The starting design is an antibody Fv, modelled against a DUF1871 domain-containing protein from Bacillales. Residues are numbered sequentially along each chain, without an antibody numbering scheme.

Target: MNTAEMNTQLVLLLKKWDPFKVGPNHYDTEIADVIQATHSTEDSKHLAGAIQHIYEFSFEEFIPFIHCEVIAEKLLHIKNQASCSL

Starting design: VH: EVQLQQSGAELARPGASVKLSCKASGYSLTDGSMQWVKQRPGQGLEWIGAIRPKKGLTRYIQNFKGKATLTADKSSSTAYMQLSSLASEDSAVYYCAREVKIGNGFAIAYWGQGTSVTVSS VL: DIVMTQSPASLSMAIGEKVTIRCITSTDINGRLNWYQQKPGEPPKLLISEASIRQPGVPSRFSSSGYGTDFVFTIENMLSEDVADYYCLQNITVPRTFGGGTKLEIK

This is the structural model for those sequences.
Amino acid sequence: MNTAEMNTQLVLLLKKWDPFKVGPNHYDTEIADVIQATHSTEDSKHLAGAIQHIYEFSFEEFIPFIHCEVIAEKLLHIKNQASCSL
Amino acid sequence: EVQLQQSGAELARPGASVKLSCKASGYSLTDGSMQWVKQRPGQGLEWIGAIRPKKGLTRYIQNFKGKATLTADKSSSTAYMQLSSLASEDSAVYYCAREVKIGNGFAIAYWGQGTSVTVSS
Amino acid sequence: DIVMTQSPASLSMAIGEKVTIRCITSTDINGRLNWYQQKPGEPPKLLISEASIRQPGVPSRFSSSGYGTDFVFTIENMLSEDVADYYCLQNITVPRTFGGGTKLEIK
């Protein structure tokens, strides 16, 4: 899986996630920031914290850390599969 | 300095509509959200809803869906609330307010002076 | 929606006495609770955020604590300028919800 295919899979995962129940088309800027954070960390807890910060800052609403952890683990799984497929 | 300047008092007939304005200065209206709060005479505070102008997103408490409509004009730095089908229970002071990040959370910290709406019977 | 039960609804206190106001929430709000003071003819003023953080310019006689669903707001040594209505507000989720308020008067 090349970098472009990996980023497509990351976007598809994040577009399914609507933590504030406002509709999936309200998160484009947050998704972009999360993809950047995914490329810069290997630690699922650090990525979960970044996701939580990005979404909570933008919406002024809170997300439980465990929900961000589930998403972070899925993102890193996709990233690790791309690295193994080189 | 953050300031929220609200429009003047309104006197309206039952069944009419009014549109209240809230002009923001000292920050960009696109930074965060604008909150709206109702207070009937001698009564407590009641949250109506909020608008996030950058996202075009509005949120309302159930009691105000269909009653209140929140809009914003970024070029004039003004938020609006329209109240429709006015009745005596809509007679109140209406506040706009800004929620800001404080520490690891948020708080509604800046308030307009309020707009009095009186619905004649 | 999160129900905020604020008590008492009214309170008469002598100058110098301790004021205690309680706010009970219908669910755990993780300390996402703010306290407001409102004097007649004025908008509400934020005194305390995040259950315990005093805002700049708020006197140290005002304090708050609590966790989970049970929160307490305290005025040590009541002064005449503390006569006002007081409200708690949760902002963990939308819709935001206020407590019913407490009218504080001098005895």

The Fv sits over a target stretch running from helical Phe57 and Phe59 into a loop bearing Glu60, Glu61 and Phe62. Heavy Ser33, Arg52, Glu99 and Phe106 surround Glu60, whose backbone bonds to light Arg96. Light Arg32 and Ile92 rest on Phe62, while heavy Lys55, Leu57 and Arg59 reach a flank formed by target Val22, His26 and Glu30. All structures and effects described here come from computation, not experiment.

## Round 1

Owing to the replacement of light arginine 32 with proline and light arginine 96 with tyrosine, the complex is predicted to weaken greatly. No reliable pose emerges. Arg32 lies against target Phe62 and Arg96 bonds to the Glu60 backbone, so either loss could matter. The starting design remains the current lead.

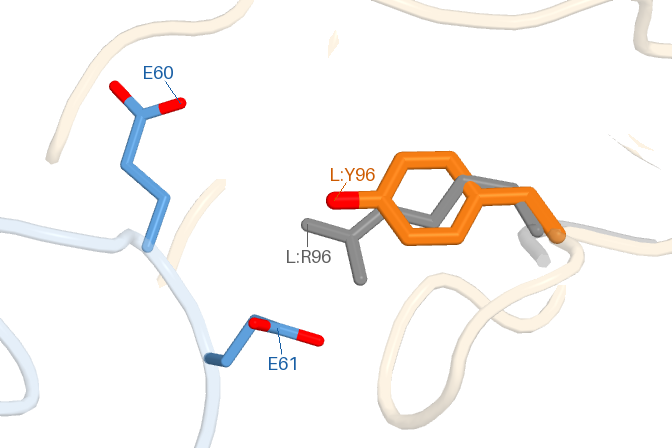
Light arginine 96 (gray, old) to tyrosine (orange, new), overlaid on the earlier pose near target Glu60 and Glu61 (blue). Dashes in these pictures mark polar contacts in a single prediction; the description keeps to bonds found in a majority of the models.

## Round 2

Judged against the current lead, heavy arginine 52 to phenylalanine confers improved predicted binding. Arginine's salt bridge to target Glu60 and hydrogen bonds to the Ser58 and Phe59 backbone disappear, but the ring still covers Phe59 and Glu60. Heavy Ser33 gains a backbone hydrogen bond to Glu60, and light Thr93 bonds to Glu61. Nonpolar packing apparently suits this site, and the replacement is kept.

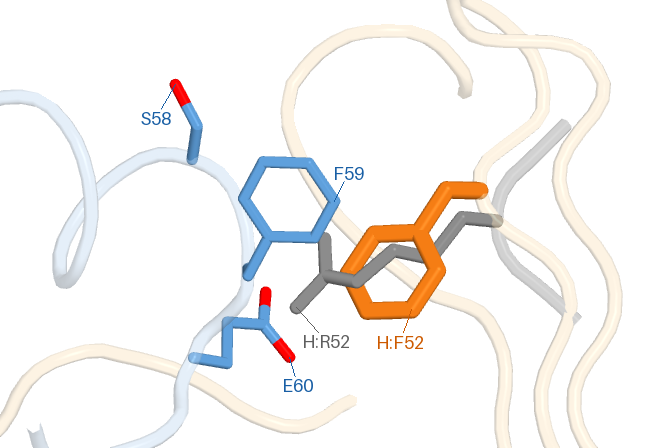
Heavy arginine 52 to phenylalanine, with target Ser58, Phe59 and Glu60.

## Round 3

The binder is altered by heavy glycine 32 to lysine and light threonine 93 to asparagine. Its modelled grip is thereby loosened. The pose shifts: Lys32 pairs with target Glu56, and position 93 trades Glu61 for the Phe65 backbone. The new salt bridge comes with no net benefit, and both replacements are dropped.

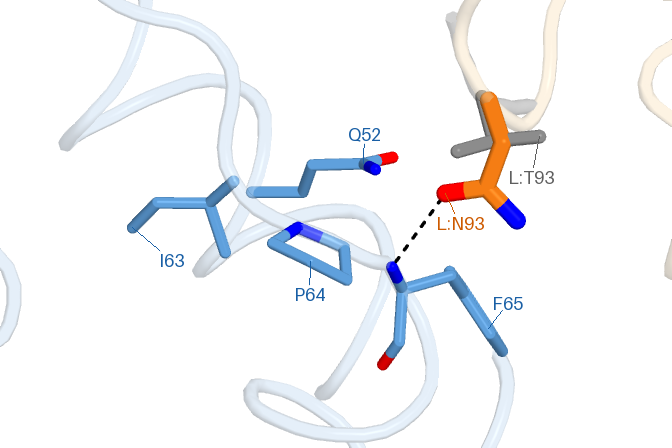
Light threonine 93 to asparagine, with the old binder overlaid on the new pose near target Gln52, Ile63, Pro64 and Phe65.

## Round 4

With light isoleucine 92 changed to leucine, the predicted complex weakens sharply. The model no longer settles on a dependable pose. Isoleucine's branching may suit its contact with target Phe62, though the contacts cannot explain so large an effect from an isomer. Ile92 stays.

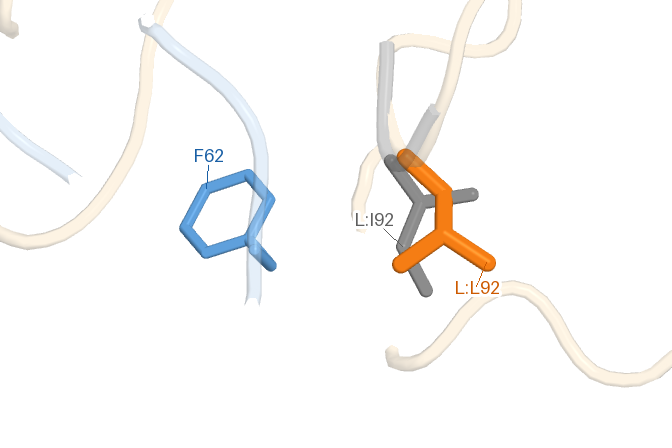
Light isoleucine 92 to leucine, overlaid on the earlier pose beside target Phe62.

## Round 5

Against the current lead, heavy phenylalanine 52 to tyrosine with heavy phenylalanine 106 to valine confers much poorer predicted binding. The placement becomes uncertain. Tyrosine adds a hydroxyl to the ring covering target Phe59, while valine shortens the side chain touching Glu60 and Phe62. Either could be responsible, and neither is kept.

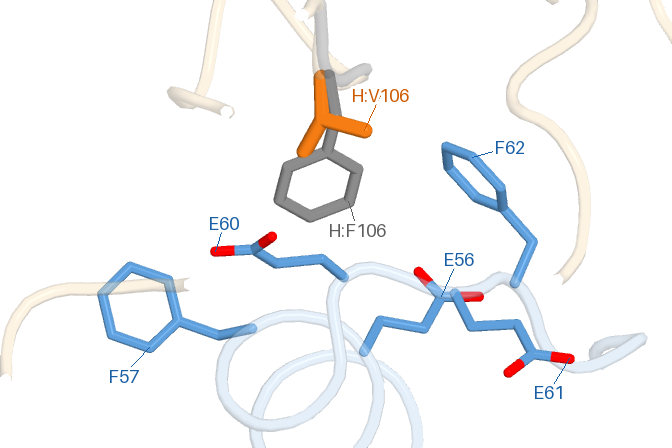
Heavy phenylalanine 106 to valine, overlaid on the earlier pose near target Phe57, Glu60 and Phe62.

## Round 6

The binder receives heavy phenylalanine 52 to leucine, and its computed grip stays about as it was. Leucine retains target Phe59 but gives up Glu60, suggesting that hydrophobic cover of Phe59 matters more than aromaticity. The current lead keeps phenylalanine.

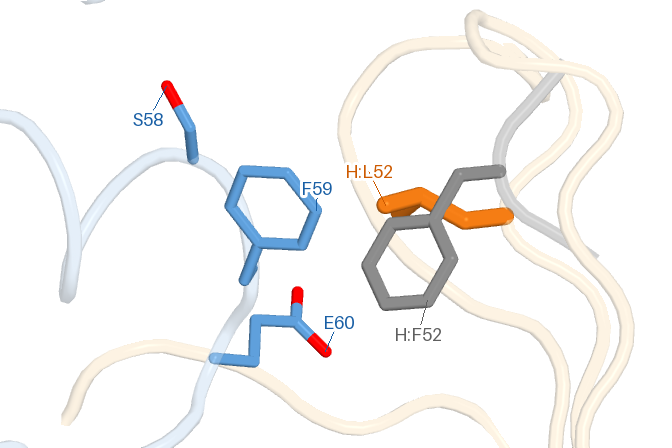
Heavy phenylalanine 52 to leucine, with target Ser58, Phe59 and Glu60.

## Round 7

After heavy phenylalanine 52 to isoleucine and heavy asparagine 104 to glycine, the modelled complex holds much as before. Isoleucine also keeps only target Phe59, position 104 still just grazes Phe62, and light Thr93 loses its bond to Glu61. The pair is tolerated but not adopted.

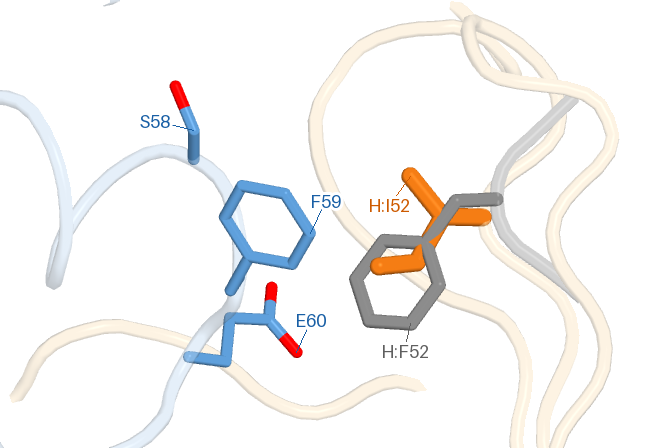
Heavy phenylalanine 52 to isoleucine, with target Ser58, Phe59 and Glu60.

## Round 8

Relative to the current lead, heavy phenylalanine 52 to isoleucine with light valine 94 to aspartate greatly diminishes predicted binding. No credible pose is found. Since Ile52 is tolerated in round 7, suspicion falls on aspartate, which puts negative charge where valine lies against target Glu61. Both are discarded.

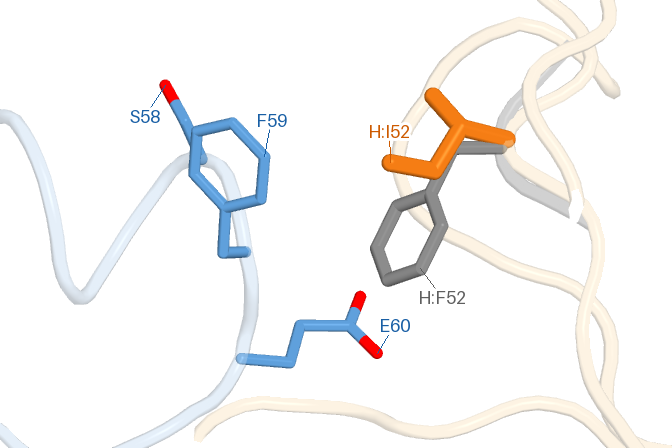
Heavy phenylalanine 52 to isoleucine, overlaid on the earlier pose near target Ser58, Phe59 and Glu60.

## Round 9

The binder is altered by heavy glutamate 99 to aspartate and light valine 94 to tyrosine. Its predicted grip tightens. Asp99 still holds a like charge near target Glu60, but Tyr94 leaves valine's contact with Glu61 to pack against Glu60 and hydrogen-bond to it. Heavy Phe106 exchanges Phe62 for Phe57, and heavy Arg59 loses a bond to the Phe20 backbone. Tyrosine is a plausible contributor, though untested alone. Both replacements carry forward.

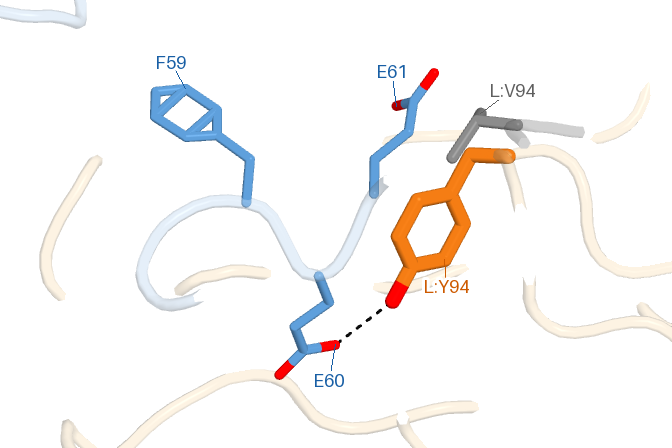
Light valine 94 to tyrosine, with target Phe59, Glu60 and Glu61.

## Round 10

Owing to heavy lysine 101 to arginine and light isoleucine 92 to phenylalanine, the computed complex weakens severely. Its pose is unresolved. In the current lead, Lys101 lies on target Phe57, while Ile92 meets Phe62 through packing and a hydrogen bond between backbones. Round 4 makes position 92 the likelier cause, and the pair is rejected.

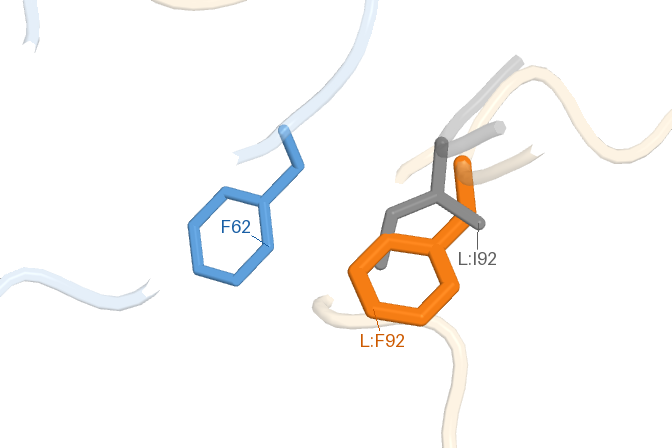
Light isoleucine 92 to phenylalanine, overlaid on the earlier pose beside target Phe62.

## Round 11

Compared with the current lead, heavy aspartate 99 to asparagine with light asparagine 30 to tyrosine improves predicted binding. The neutral amide at 99 turns a like-charge encounter with target Glu60 into a hydrogen bond. Tyr30 packs against Phe62, which asparagine only brushes. Both make chemical sense, though their shares cannot be separated, and both are kept.

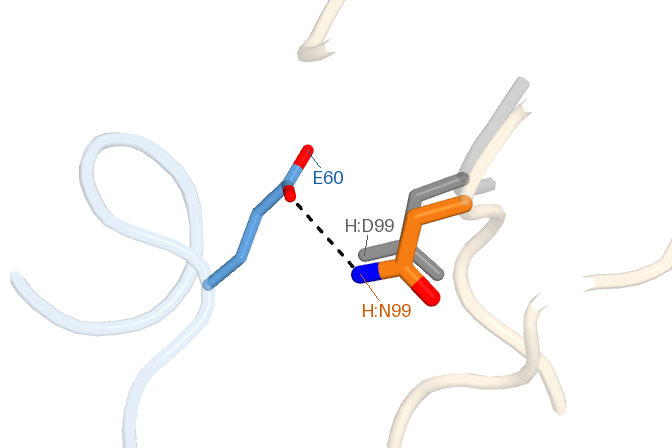
Heavy aspartate 99 to asparagine, beside target Glu60.

## Round 12

The binder takes heavy phenylalanine 106 to glutamine and light tyrosine 94 to histidine, and its modelled grip loosens. Gln106 bonds to the target's Glu60 backbone but gives up packing on Glu56 and Phe57. His94 hydrogen-bonds to Glu61 instead of Glu60. The new bonds apparently fail to repay these losses, so the current lead stands.

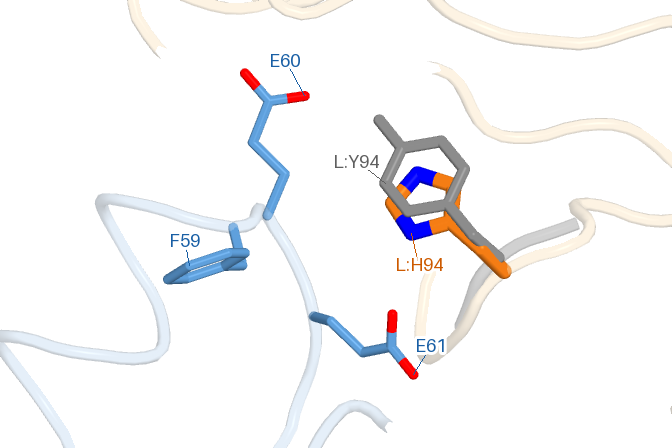
Light tyrosine 94 to histidine, with target Phe59, Glu60 and Glu61.

## Round 13

With heavy phenylalanine 106 changed to lysine, the complex is predicted to weaken greatly. Lysine touches target Glu60 and bonds to the Phe57 backbone, yet forms no salt bridge. Packing on Glu56 and Phe57 disappears, and heavy Lys101 also loses Phe57. The site seems to need a broad nonpolar face, and Phe106 stays.

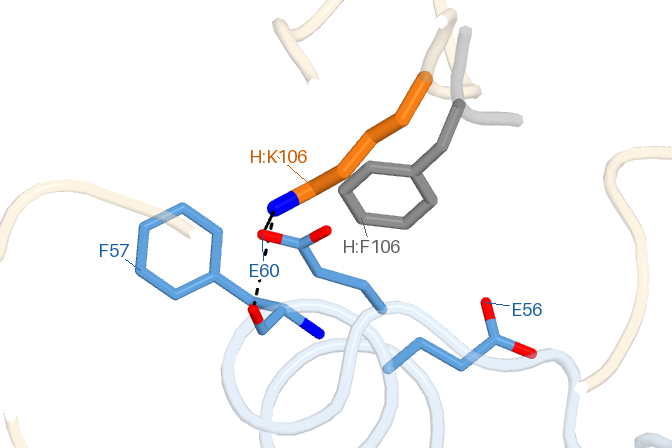
Heavy phenylalanine 106 to lysine, with target Glu56, Phe57 and Glu60.

## Round 14

Judged against the current lead, heavy leucine 57 to glutamate confers diminished predicted binding. Packing on target Val22, His26 and Phe59 gives way to a hydrogen bond with His26. Heavy Lys55 loses Phe59, and heavy Arg59 and light Thr93 lose their salt bridge and packing, respectively, with Glu61. A carboxylate probably suits this largely nonpolar patch poorly, and leucine remains.

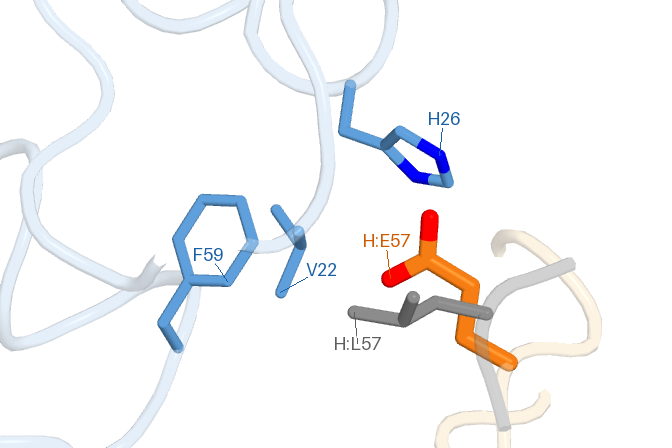
Heavy leucine 57 to glutamate, with target Val22, His26 and Phe59.

## Round 15

The binder is altered by heavy lysine 54 to alanine. Its predicted grip is essentially unchanged. Neither side chain touches the target consistently, although neighboring Lys55 gains packing on target Ser58 and loses its bond to the His26 backbone. The replacement is not retained.

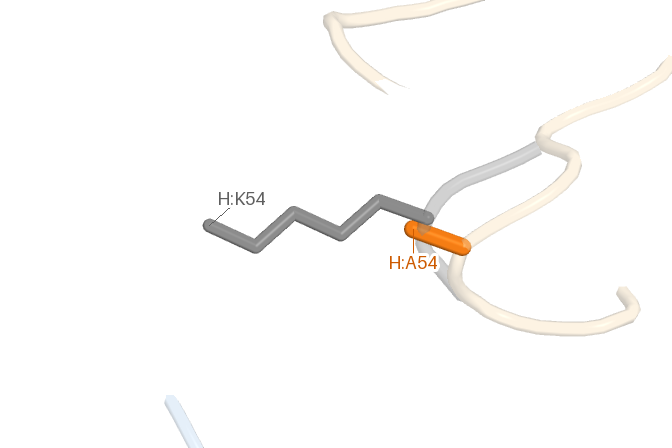
Heavy lysine 54 to alanine, with no target residue close enough to show.

## Round 16

Owing to heavy serine 33 to lysine and heavy glutamine 35 to tyrosine, the modelled complex weakens. Lys33 gives up serine's hydrogen bonds to target Glu60, packing against it and bonding to the Ser58 backbone. Tyr35 gains a bond to Glu60, but light Tyr94 switches from Glu60 to the Phe59 backbone. The larger side chains may crowd this network, and neither is kept.

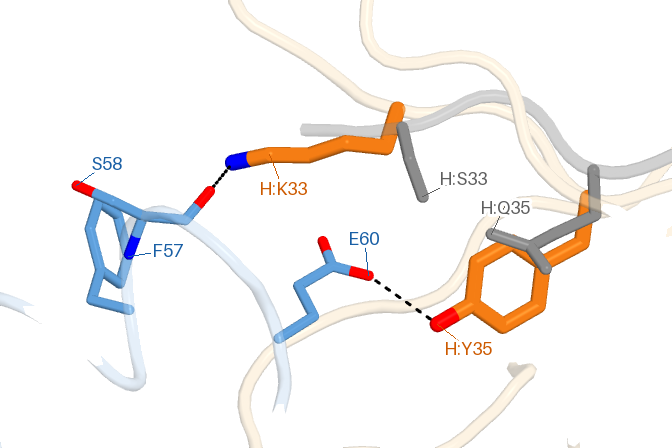
Heavy serine 33 to lysine and glutamine 35 to tyrosine, with target Phe57, Ser58 and Glu60.

## Round 17

Against the current lead, heavy lysine 101 to leucine with heavy isoleucine 108 to methionine confers little change in predicted binding. Leucine rests on target Phe57 as lysine does, suggesting that the hydrocarbon portion supplies this contact. Position 108 makes no lasting contact either way, and light Arg32 gains a salt bridge to Glu56. The current lead stands.

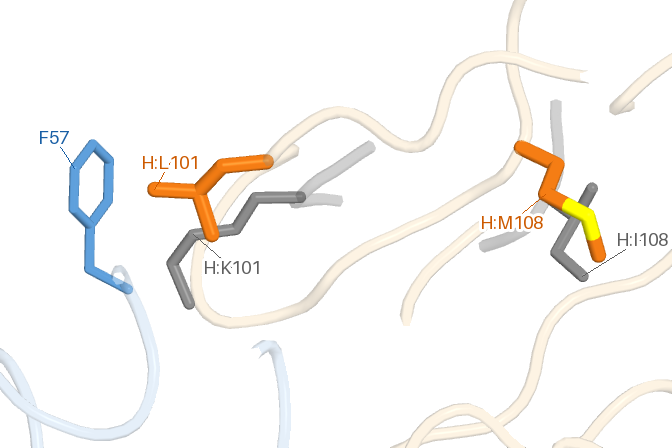
Heavy lysine 101 to leucine and isoleucine 108 to methionine, with target Phe57.

## What the target wants

The best design comes from round 11 and carries heavy Phe52 and Asn99 with light Tyr30 and Tyr94. It is predicted to bind far better than the start, with a confidently modelled interface.

Final design: VH: EVQLQQSGAELARPGASVKLSCKASGYSLTDGSMQWVKQRPGQGLEWIGAIFPKKGLTRYIQNFKGKATLTADKSSSTAYMQLSSLASEDSAVYYCARNVKIGNGFAIAYWGQGTSVTVSS VL: DIVMTQSPASLSMAIGEKVTIRCITSTDIYGRLNWYQQKPGEPPKLLISEASIRQPGVPSRFSSSGYGTDFVFTIENMLSEDVADYYCLQNITYPRTFGGGTKLEIK

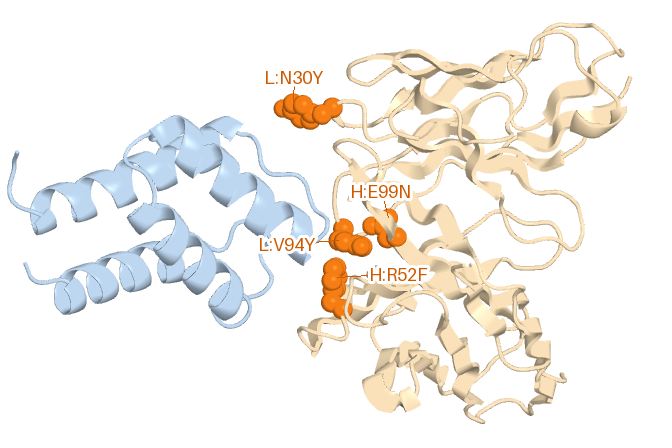
The final complex, with the target pale blue, the binder pale orange and side chains that differ from the start as orange spheres.

The predictions favor surrounding target Glu60 with neutral hydrogen-bond donors at heavy Ser33, heavy Asn99 and light Tyr94, while light Arg96 holds its backbone. Around this center they favor hydrophobic cover: phenylalanine or leucine at heavy 52 and leucine at heavy 57 for Phe59, heavy Phe106 for Phe57, and light Ile92 and Tyr30 for Phe62. Heavy Lys55 and Arg59 supply flanking salt bridges to Glu30 and Glu61.

They disfavor acid at heavy 57 and probably light 94, polar replacements at heavy 106, added bulk at heavy 33 and 35 together, and even a conservative change at light 92. Although this surface is acidic, the models do not reward simply adding positive charge, and they generally prefer preserved packing to a new polar contact gained at its expense.